Biochemist: Which surface of the target does this nanobody cover?

Structural biologist: The target is a DUF6504 family protein from Rhodobacterales. The binder covers its N-terminal stretch, a short helix with the loops on either side, and neighbouring strands. All structures and outcomes here are model predictions, and experiments might show something different.

Biochemist: Each chain is numbered sequentially, with no antibody numbering scheme.

The target sequence is: MPRPLLLWRPEPVTAPDTPRPPRTFRWRGRDWQASAQTGPERIAPEWWLDDPDWRSGPRDYWRVDTDRGERLWLFYAHGGATSSGWFCQGSFA

The starting binder is: EVQLQASGGGFVQPGGSLRLSCAASGYLGSLPAVGWFRQAPGKEREFVSAINWRSPSTTYYADSVKGRFTISRDNSKNTVYLQMNSLRAEDTATYYCAPGLGITESGRPLVADYWGQGTQVTVSS

Predicted structure:
């Protein structure tokens, strides 16, 4: 069976607070370097406006390939109930 | 982590109907959406439909199934349904359900790829 594509609760990423995706970032206690970045993709408002668990405001999703071979879903949160910043929410195949 | 399991497939004649189920288990507190995909042998995986988990009036359909398929969620159960009516030979495929984030502003589904078992739908001519 091929490796699953996973989605999890958003995890913070240490990176500059700007909508441009980071070329380097810290996540899960490790430093990472992006080798490719594809995006942005913003979820249409009707999919999150009434969701109380969607505390980040608008999100711009990016698929990020790393030099370690990990393939990550990152997003830039523009802020809402929480501060703006970068998050990781999953992996892709 | 959320776990989703598709079921309800079978054999049906053209013009017939089937209802597929996608049962959710595990941690559901932040499940944004559920999507259905299908794949026929030798073809690429095709998006079928998606539903917002917490607001099930928010739905989306691929053009190829609009008007024939209805996605819904039973509030009393952790299950998403795909009602498939007016089935055609081209609907023959393995159907999968997967968790997702919703539909982008450009109309693209952001739904996880599914790697578990699907449910076979065969429309015999």
């Amino acid at each position: 069976m091929p490796r699953p594509l996973l989605l999890w609760r958003p995890e913070p990423v240490t990176a500059p607070d700007t909508p441009r995706p980071p070329r380097t970032f810290r996540w899960r206690g490790r430093d990472w370097q992006a080798s490719a970045q594809t995006g942005p993709e913003r979820i249409a408002p009707e999919w999150w406006l009434d969701d109380p668990d969607w505390r980040s405001g608008p999100r711009d999703y990016w698929r990020v390939d790393t030099d370690r071979g990990e393939r990550l879903w990152l997003f830039y949160a523009h802020g809402g109930a929480t501060s703006s910043g970068w998050f990781c929410q999953g992996s892709f195949a | 982590e959320v776990q989703l399991q598709a079921s309800g497939g079978g054999f049906v004649q053209p013009g017939g109907s089937l209802r597929l189920s996608c049962a959710a288990s595990g941690y559901l507190g932040s499940l944004p959406a559920v999507g259905w995909f299908r794949q026929a042998p030798g073809k690429e995986r095709e998006f079928v439909s998606a539903i917002n988990w917490r607001s099930p009036s928010t739905t989306y359909y691929a053009d190829s199934v609009k008007g024939r398929f209805t996605i819904s969620r039973d509030n009393s159960k952790n299950t998403v349904y795909l009602q498939m009516n007016s089935l055609r030979a081209e609907d023959t495929a393995t159907y999968y359900c997967a968790p997702g984030l919703g539909i982008t502003e450009s109309g693209r589904p952001l739904v996880a790829d599914y790697w578990g078992q699907g449910t076979q739908v065969t429309v015999s001519s």

Each design is compared with the template, the best so far. The first puts isoleucine in place of Leu28, serine in place of Asn52, isoleucine in place of Thr58 and proline in place of Ala112. Leu28 has no steady contact, Asn52 hydrogen-bonds to the backbone of target Trp47, Thr58 rests on target Glu46 and Trp47, and Ala112 meets target Leu5. Is the set beneficial?

Structural biologist: No, it is predicted to be strongly detrimental, and the binder has no reliable placement. With the replacements made together, none can be singled out.

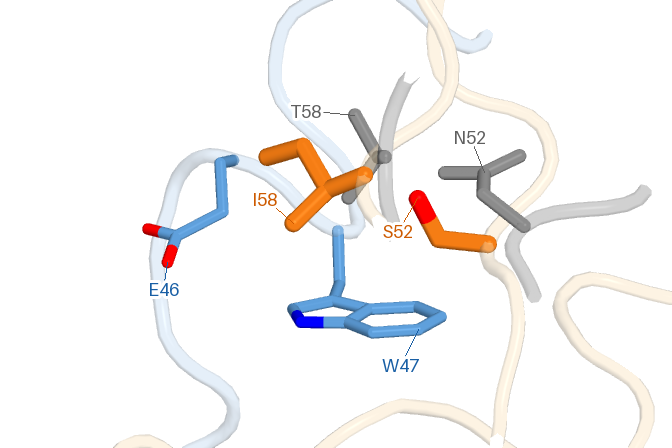
Isoleucine in place of Thr58 and serine in place of Asn52 near target Glu46 and Trp47, overlaid on the earlier pose, with old side chains gray, new ones orange and target residues blue. Only one of the repeated predictions is pictured each time, with dashes for its possible hydrogen bonds; the text goes by what most predictions agree on, which may be fewer bonds.

Biochemist: In CDR3, Leu101 lies against target Leu7 and Tyr61. Does glutamine in its place give better affinity?

Structural biologist: No, far poorer predicted affinity, with no dependable pose. A polar amide probably suits this hydrophobic patch badly.

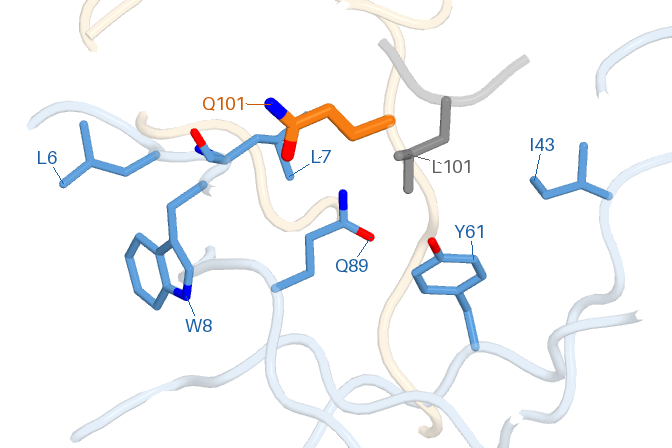
Glutamine in place of Leu101, overlaid on the earlier pose, near target Leu7, Ile43 and Tyr61.

Biochemist: Asn52 in CDR2 both touches and hydrogen-bonds to target Trp47. Does phenylalanine in its place hold the target more firmly?

Structural biologist: No, much less firmly in the model, and the arrangement becomes uncertain. The ring cannot make that hydrogen bond and may be too bulky.

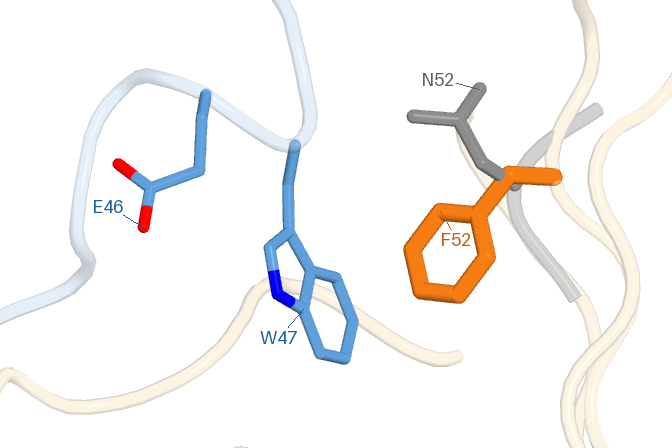
Phenylalanine in place of Asn52, beside target Glu46 and Trp47.

Biochemist: Is glycine in place of Ala112, the CDR3 residue against target Leu5, beneficial?

Structural biologist: No, it is predicted to be inconsequential. Glycine only grazes Leu5, so the methyl group's contact seems to contribute little.

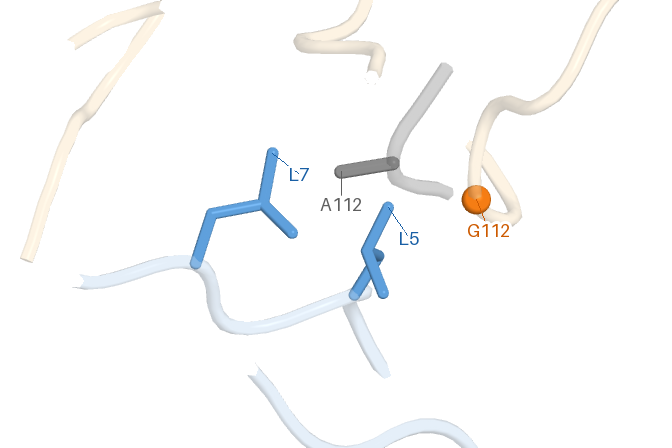
Glycine in place of Ala112, with target Leu5 and Leu7.

Biochemist: Does glycine in place of Thr58, which leans from CDR2 onto target Glu46 and Trp47, improve affinity?

Structural biologist: No, computed affinity is far poorer, and no convincing complex emerges. Removing the side chain probably costs packing against the helix and may loosen CDR2.

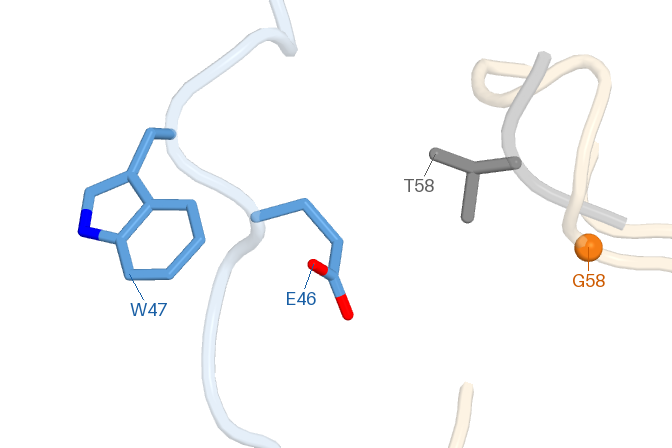
Glycine in place of Thr58, with target Glu46 and Trp47.

Biochemist: Leu110 in CDR3 nestles against target Glu41, Ile43 and Trp73. I'm curious whether tyrosine in its place gives a firmer hold.

Structural biologist: No, a much weaker one is predicted, without a trustworthy pose. The larger, polar-tipped ring may not fit where leucine does.

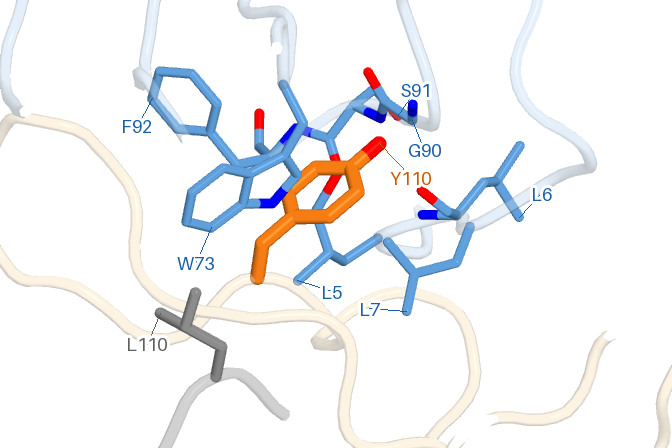
Tyrosine in place of Leu110, overlaid on the earlier pose, near target Leu7, Trp73 and Phe92.

Biochemist: Arg108 in CDR3 forms a salt bridge with target Glu41 but sits near the like charge of target Arg63. Is leucine in its place beneficial?

Structural biologist: No, it is modelled as very detrimental, leaving the binder's position unresolved. Losing the salt bridge presumably outweighs any relief from repulsion.

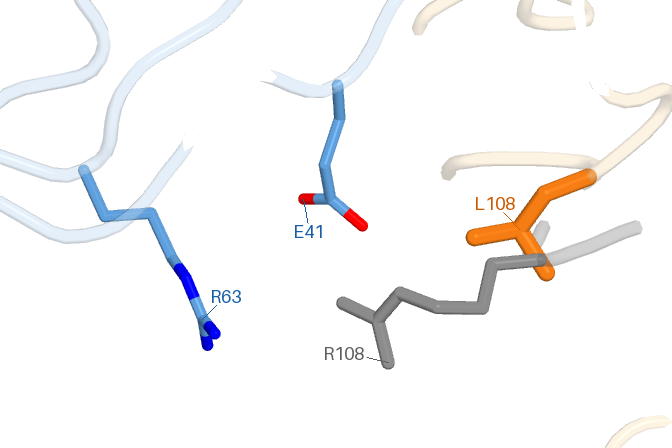
Leucine in place of Arg108, overlaid on the earlier pose, with target Glu41 and Arg63.

Biochemist: Does lysine in place of Ala112, next to target Leu5, give better affinity?

Structural biologist: No, far poorer by prediction, with no settled pose. Since glycine is tolerated, the difficulty is probably a long, charged side chain in hydrophobic surroundings.

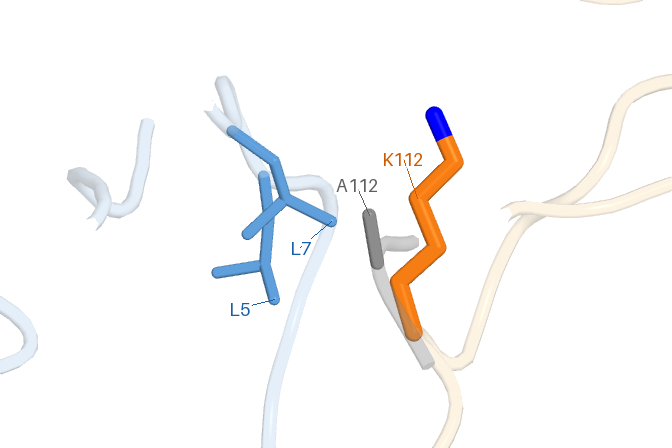
Lysine in place of Ala112, with target Leu5 and Leu7.

Biochemist: Gly100 in CDR3 just brushes target Leu7. Does isoleucine in its place hold the target more firmly?

Structural biologist: Yes, more firmly in the prediction, and this becomes the template. The isoleucine makes no steady target contact, but binder Ala50 now meets target Trp47, and binder Asp113 forms a salt bridge with target Arg63. The effect looks indirect, perhaps through stiffening of CDR3.

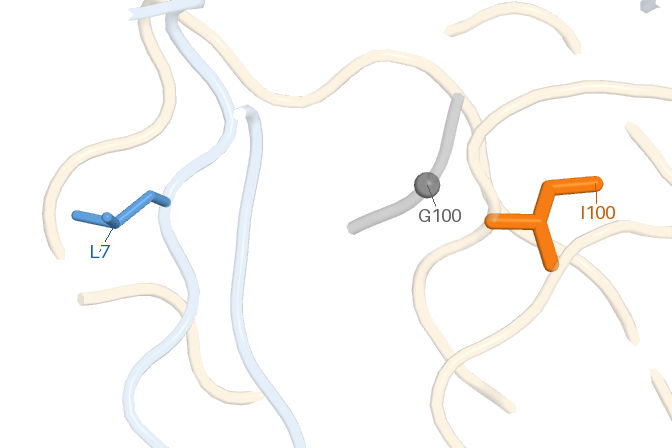
Isoleucine in place of Gly100, with target Leu7.

Biochemist: Ala33 in CDR1 presses on target Trp47. Is glycine in its place beneficial?

Structural biologist: Yes, it is predicted to be greatly beneficial, and it joins Ile100 in the template. Glycine hardly touches Trp47. Binder Ala50 also loses that contact, and binder Arg54 loses its salt bridge to target Asp51. However, binder Asn52 and Ser55 now reach Asp51, the asparagine with a hydrogen bond. Removing the methyl group may let the binder settle differently around the tryptophan.

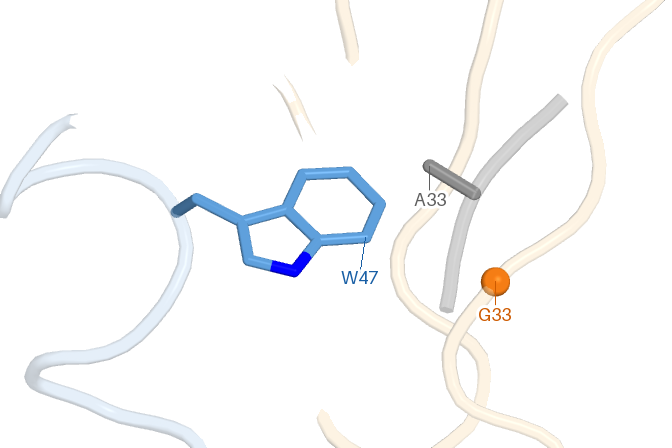
Glycine in place of Ala33, with target Trp47.

Biochemist: Next come alanine in place of Gly33, valine in place of Ile100, lysine in place of Arg108 and proline in place of Ala112. In this template Gly33 grazes target Trp47, Ile100 now rests on it, Arg108 pairs with target Glu41, and Ala112 touches target Trp8. Is affinity better?

Structural biologist: No, predicted affinity is far poorer. Ala33 meets Trp47 again and Pro112 touches target Leu5, while Val100 and Lys108 make no lasting contact. Binder Asn52 lets go of target Asp51, although binder Arg54 regains it. Restoring alanine and losing the Glu41 salt bridge are both plausible causes, but their shares are unknown.

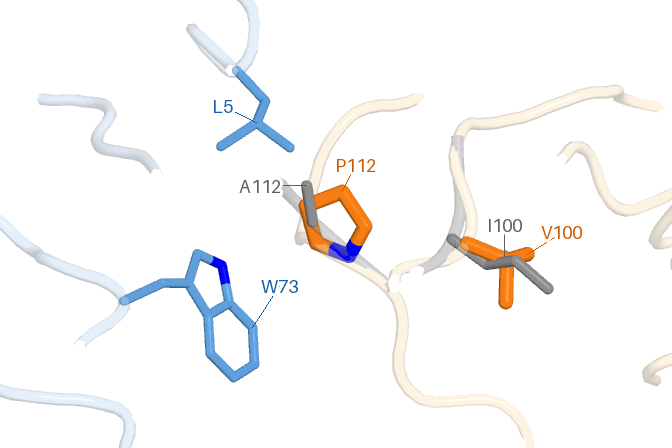
Proline in place of Ala112 and valine in place of Ile100, with target Leu5 and Trp73 and the old binder overlaid on the new pose.

Biochemist: Does asparagine in place of Ala112, which touches target Trp8, give a firmer hold?

Structural biologist: No, it is expected to hold about as firmly. Asparagine lies against target Leu5 and Phe92 and hydrogen-bonds to target Trp73, while binder Tyr114 reaches target Pro4. The contacts don't explain why no gain follows, and the template keeps alanine.

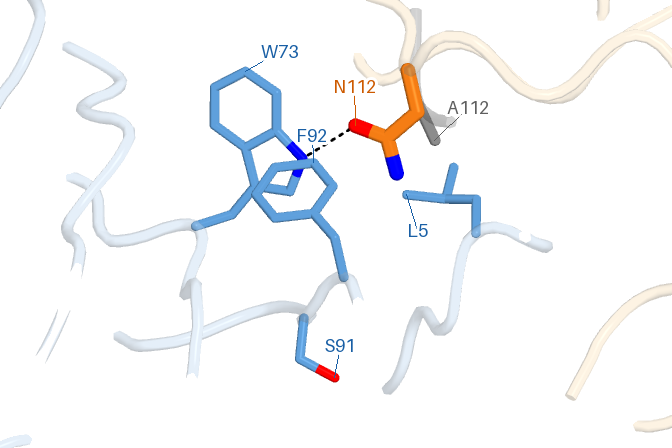
Asparagine in place of Ala112, with target Leu5, Trp73 and Phe92 and the old binder overlaid on the new pose.

Biochemist: Consider proline in place of Gly29, isoleucine in place of Leu31, threonine in place of Ala112 and valine in place of Tyr114. Only Ala112 has a steady contact, with target Trp8. Is this combination beneficial?

Structural biologist: Yes, it is predicted to be beneficial, and the whole set enters the template. In CDR1, Pro29 meets target Arg9, while Ile31 has no steady partner. In CDR3, Thr112 lies on target Leu6 and Leu7 and makes a backbone-to-backbone hydrogen bond with target Ala93. Val114 touches target Arg3 and Leu6. Better packing along the N-terminal stretch may be responsible, though no single replacement can be credited.

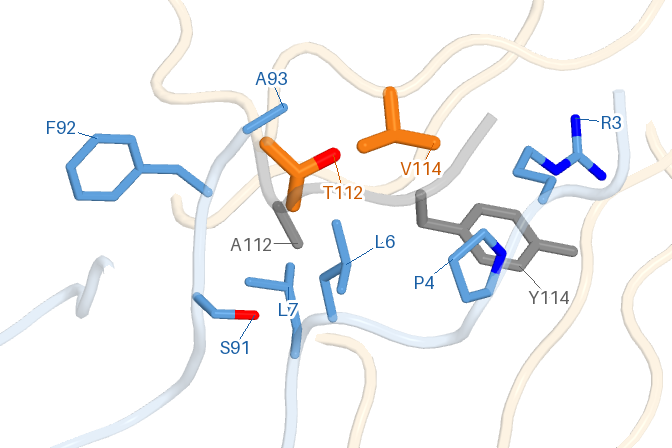
Threonine in place of Ala112 and valine in place of Tyr114, with target Arg3, Leu6, Leu7 and Ala93.

Biochemist: Pro32 in CDR1 lightly touches target Leu7, Trp47 and Gln89. Does arginine in its place improve affinity?

Structural biologist: No, computed affinity is poorer. Arginine only skims the target, forming no salt bridge with its Asp51 or Asp53. Binder Val111 loses a backbone hydrogen bond to target Trp73, and binder Thr112 and Val114 slip off target Leu7 and Leu6, respectively. Proline may help maintain a shape that supports CDR3.

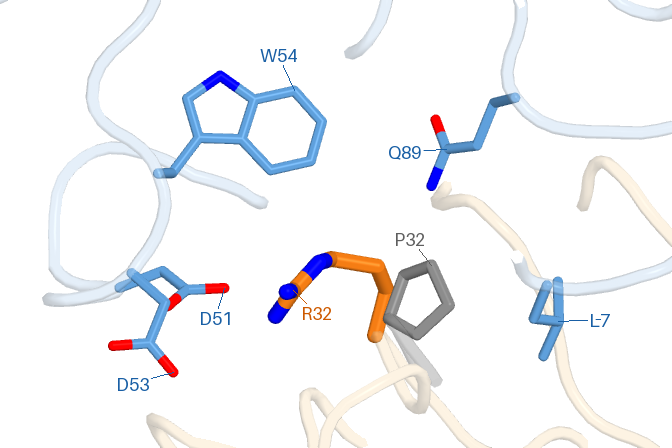
Arginine in place of Pro32, with target Leu7, Asp51, Asp53, Trp54 and Gln89.

Biochemist: Now take tyrosine in place of each of Ser30, Ser55 and Gly102, with valine in place of Pro99. Ser30 touches target Trp8, and Ser55 touches target Asp50 and Asp51, hydrogen-bonding to the former's backbone. Pro99 rests on target Leu7, and Gly102 brushes target Ile43 and Trp47. Is the target held more firmly?

Structural biologist: No, far less firmly in the model. Tyr102 fits against target Ile43, Trp47, Trp54, Tyr61 and Gln89, and the other tyrosines broaden their contacts too. But Val99 scarcely reaches Leu7, and position 55 loses its hydrogen bond, as do binder Asn52 to target Asp51 and binder Tyr60 to the Trp47 backbone. The added bulk may displace CDR2, though the replacements cannot be judged separately.

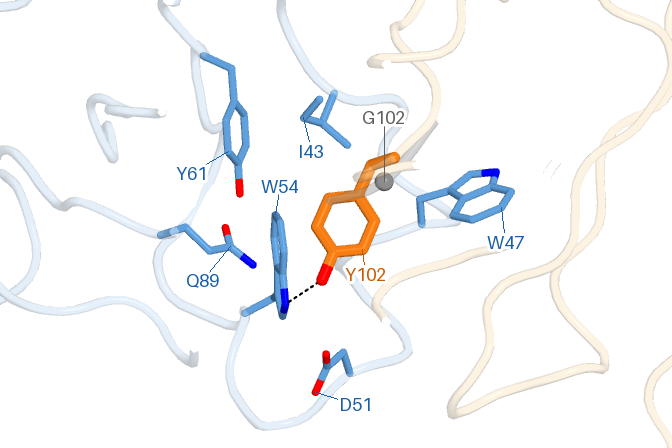
Tyrosine in place of Gly102, with target Ile43, Trp47, Trp54, Tyr61 and Gln89.

Biochemist: Leu101 now contacts target Leu7, Tyr61, Trp73 and Gln89. Is isoleucine in its place beneficial?

Structural biologist: No, it is inconsequential by prediction, so leucine stays. Isoleucine keeps those contacts except Gln89 and gains a backbone hydrogen bond with target Trp47. Given the glutamine result, hydrophobic character seems to matter more than branching.

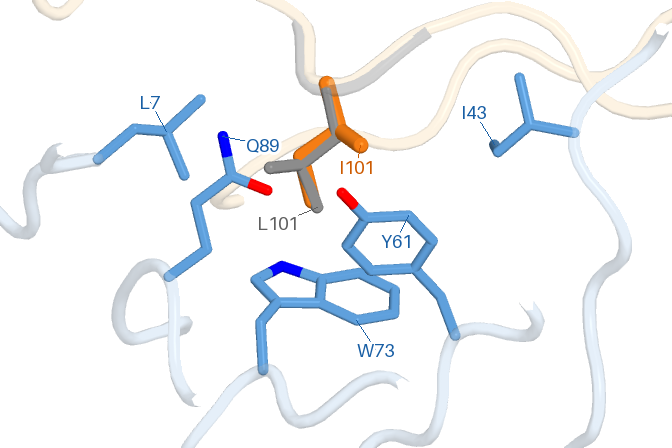
Isoleucine in place of Leu101, with target Leu7, Tyr61, Trp73 and Gln89.

Biochemist: What about leucine in place of Pro29, isoleucine in place of Asn52, glutamate in place of Gly102 and isoleucine in place of Thr104? Pro29 touches target Arg9, Asn52 hydrogen-bonds to target Trp47 and Asp51, Gly102 grazes target Ile43 and Trp47, and Thr104 meets target Glu41. Is affinity better?

Structural biologist: No, it is predicted to be far poorer, with no credible docking. Losing the asparagine's hydrogen bonds or putting a charge beside hydrophobic residues could each contribute, but neither is isolated.

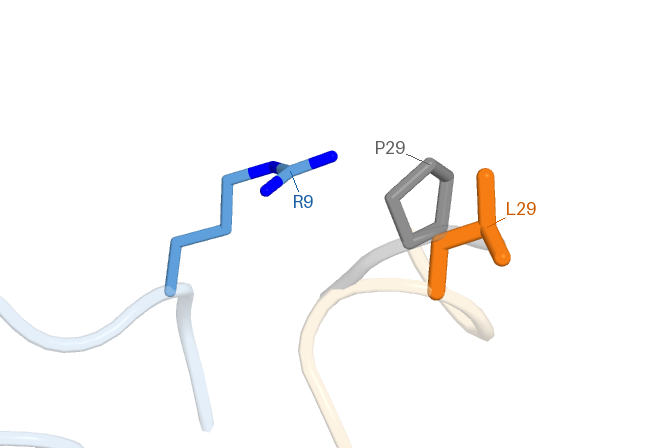
Leucine in place of Pro29, overlaid on the earlier pose, with target Arg9.

Biochemist: Which design is best overall?

Structural biologist: The template carrying Pro29, Ile31, Gly33, Ile100, Thr112 and Val114. It is predicted to bind far better than the starting design, with a confidently modelled interface.

Its sequence is: EVQLQASGGGFVQPGGSLRLSCAASGYLPSIPGVGWFRQAPGKEREFVSAINWRSPSTTYYADSVKGRFTISRDNSKNTVYLQMNSLRAEDTATYYCAPILGITESGRPLVTDVWGQGTQVTVSS

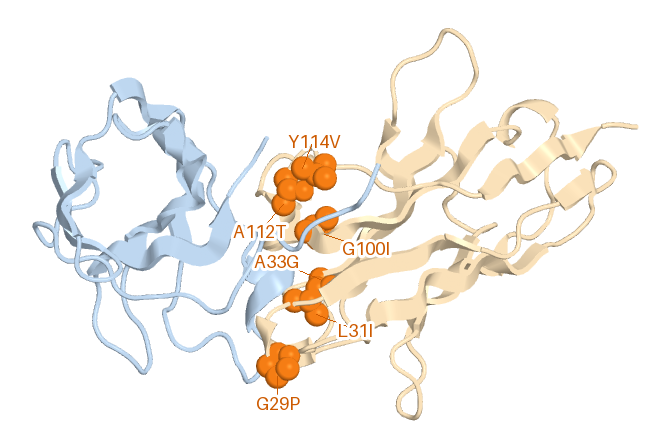
The whole final complex, with the target pale blue, the binder pale orange and side chains that differ from the start as orange spheres.

Biochemist: What does this target want from a binder?

Structural biologist: The predictions favor surrounding target Trp47 with binder Asn52, Thr58, Tyr60, Ile100 and Ile103, with glycine at 33 apparently leaving room. Asn52 and Ser55 supply compact hydrogen-bonding groups for the neighbouring acidic loop.

In CDR3, they favor leucine or isoleucine at 101 and leucine at 110, against the target's hydrophobic patch around Tyr61 and Trp73. Binder Arg108 pairs with target Glu41 and binder Asp113 with target Arg63, while the backbones of binder Ile103 and Glu105 bond to those of target Ala44 and Arg42. Position 112 accepts several small, uncharged residues.

They argue against a polar amide at 101, aromatic rings at 52 or 110, lysine at 112 and arginine at 32, and against giving up Thr58's side chain or Arg108's salt bridge. Extra contact alone does not ensure better predicted binding.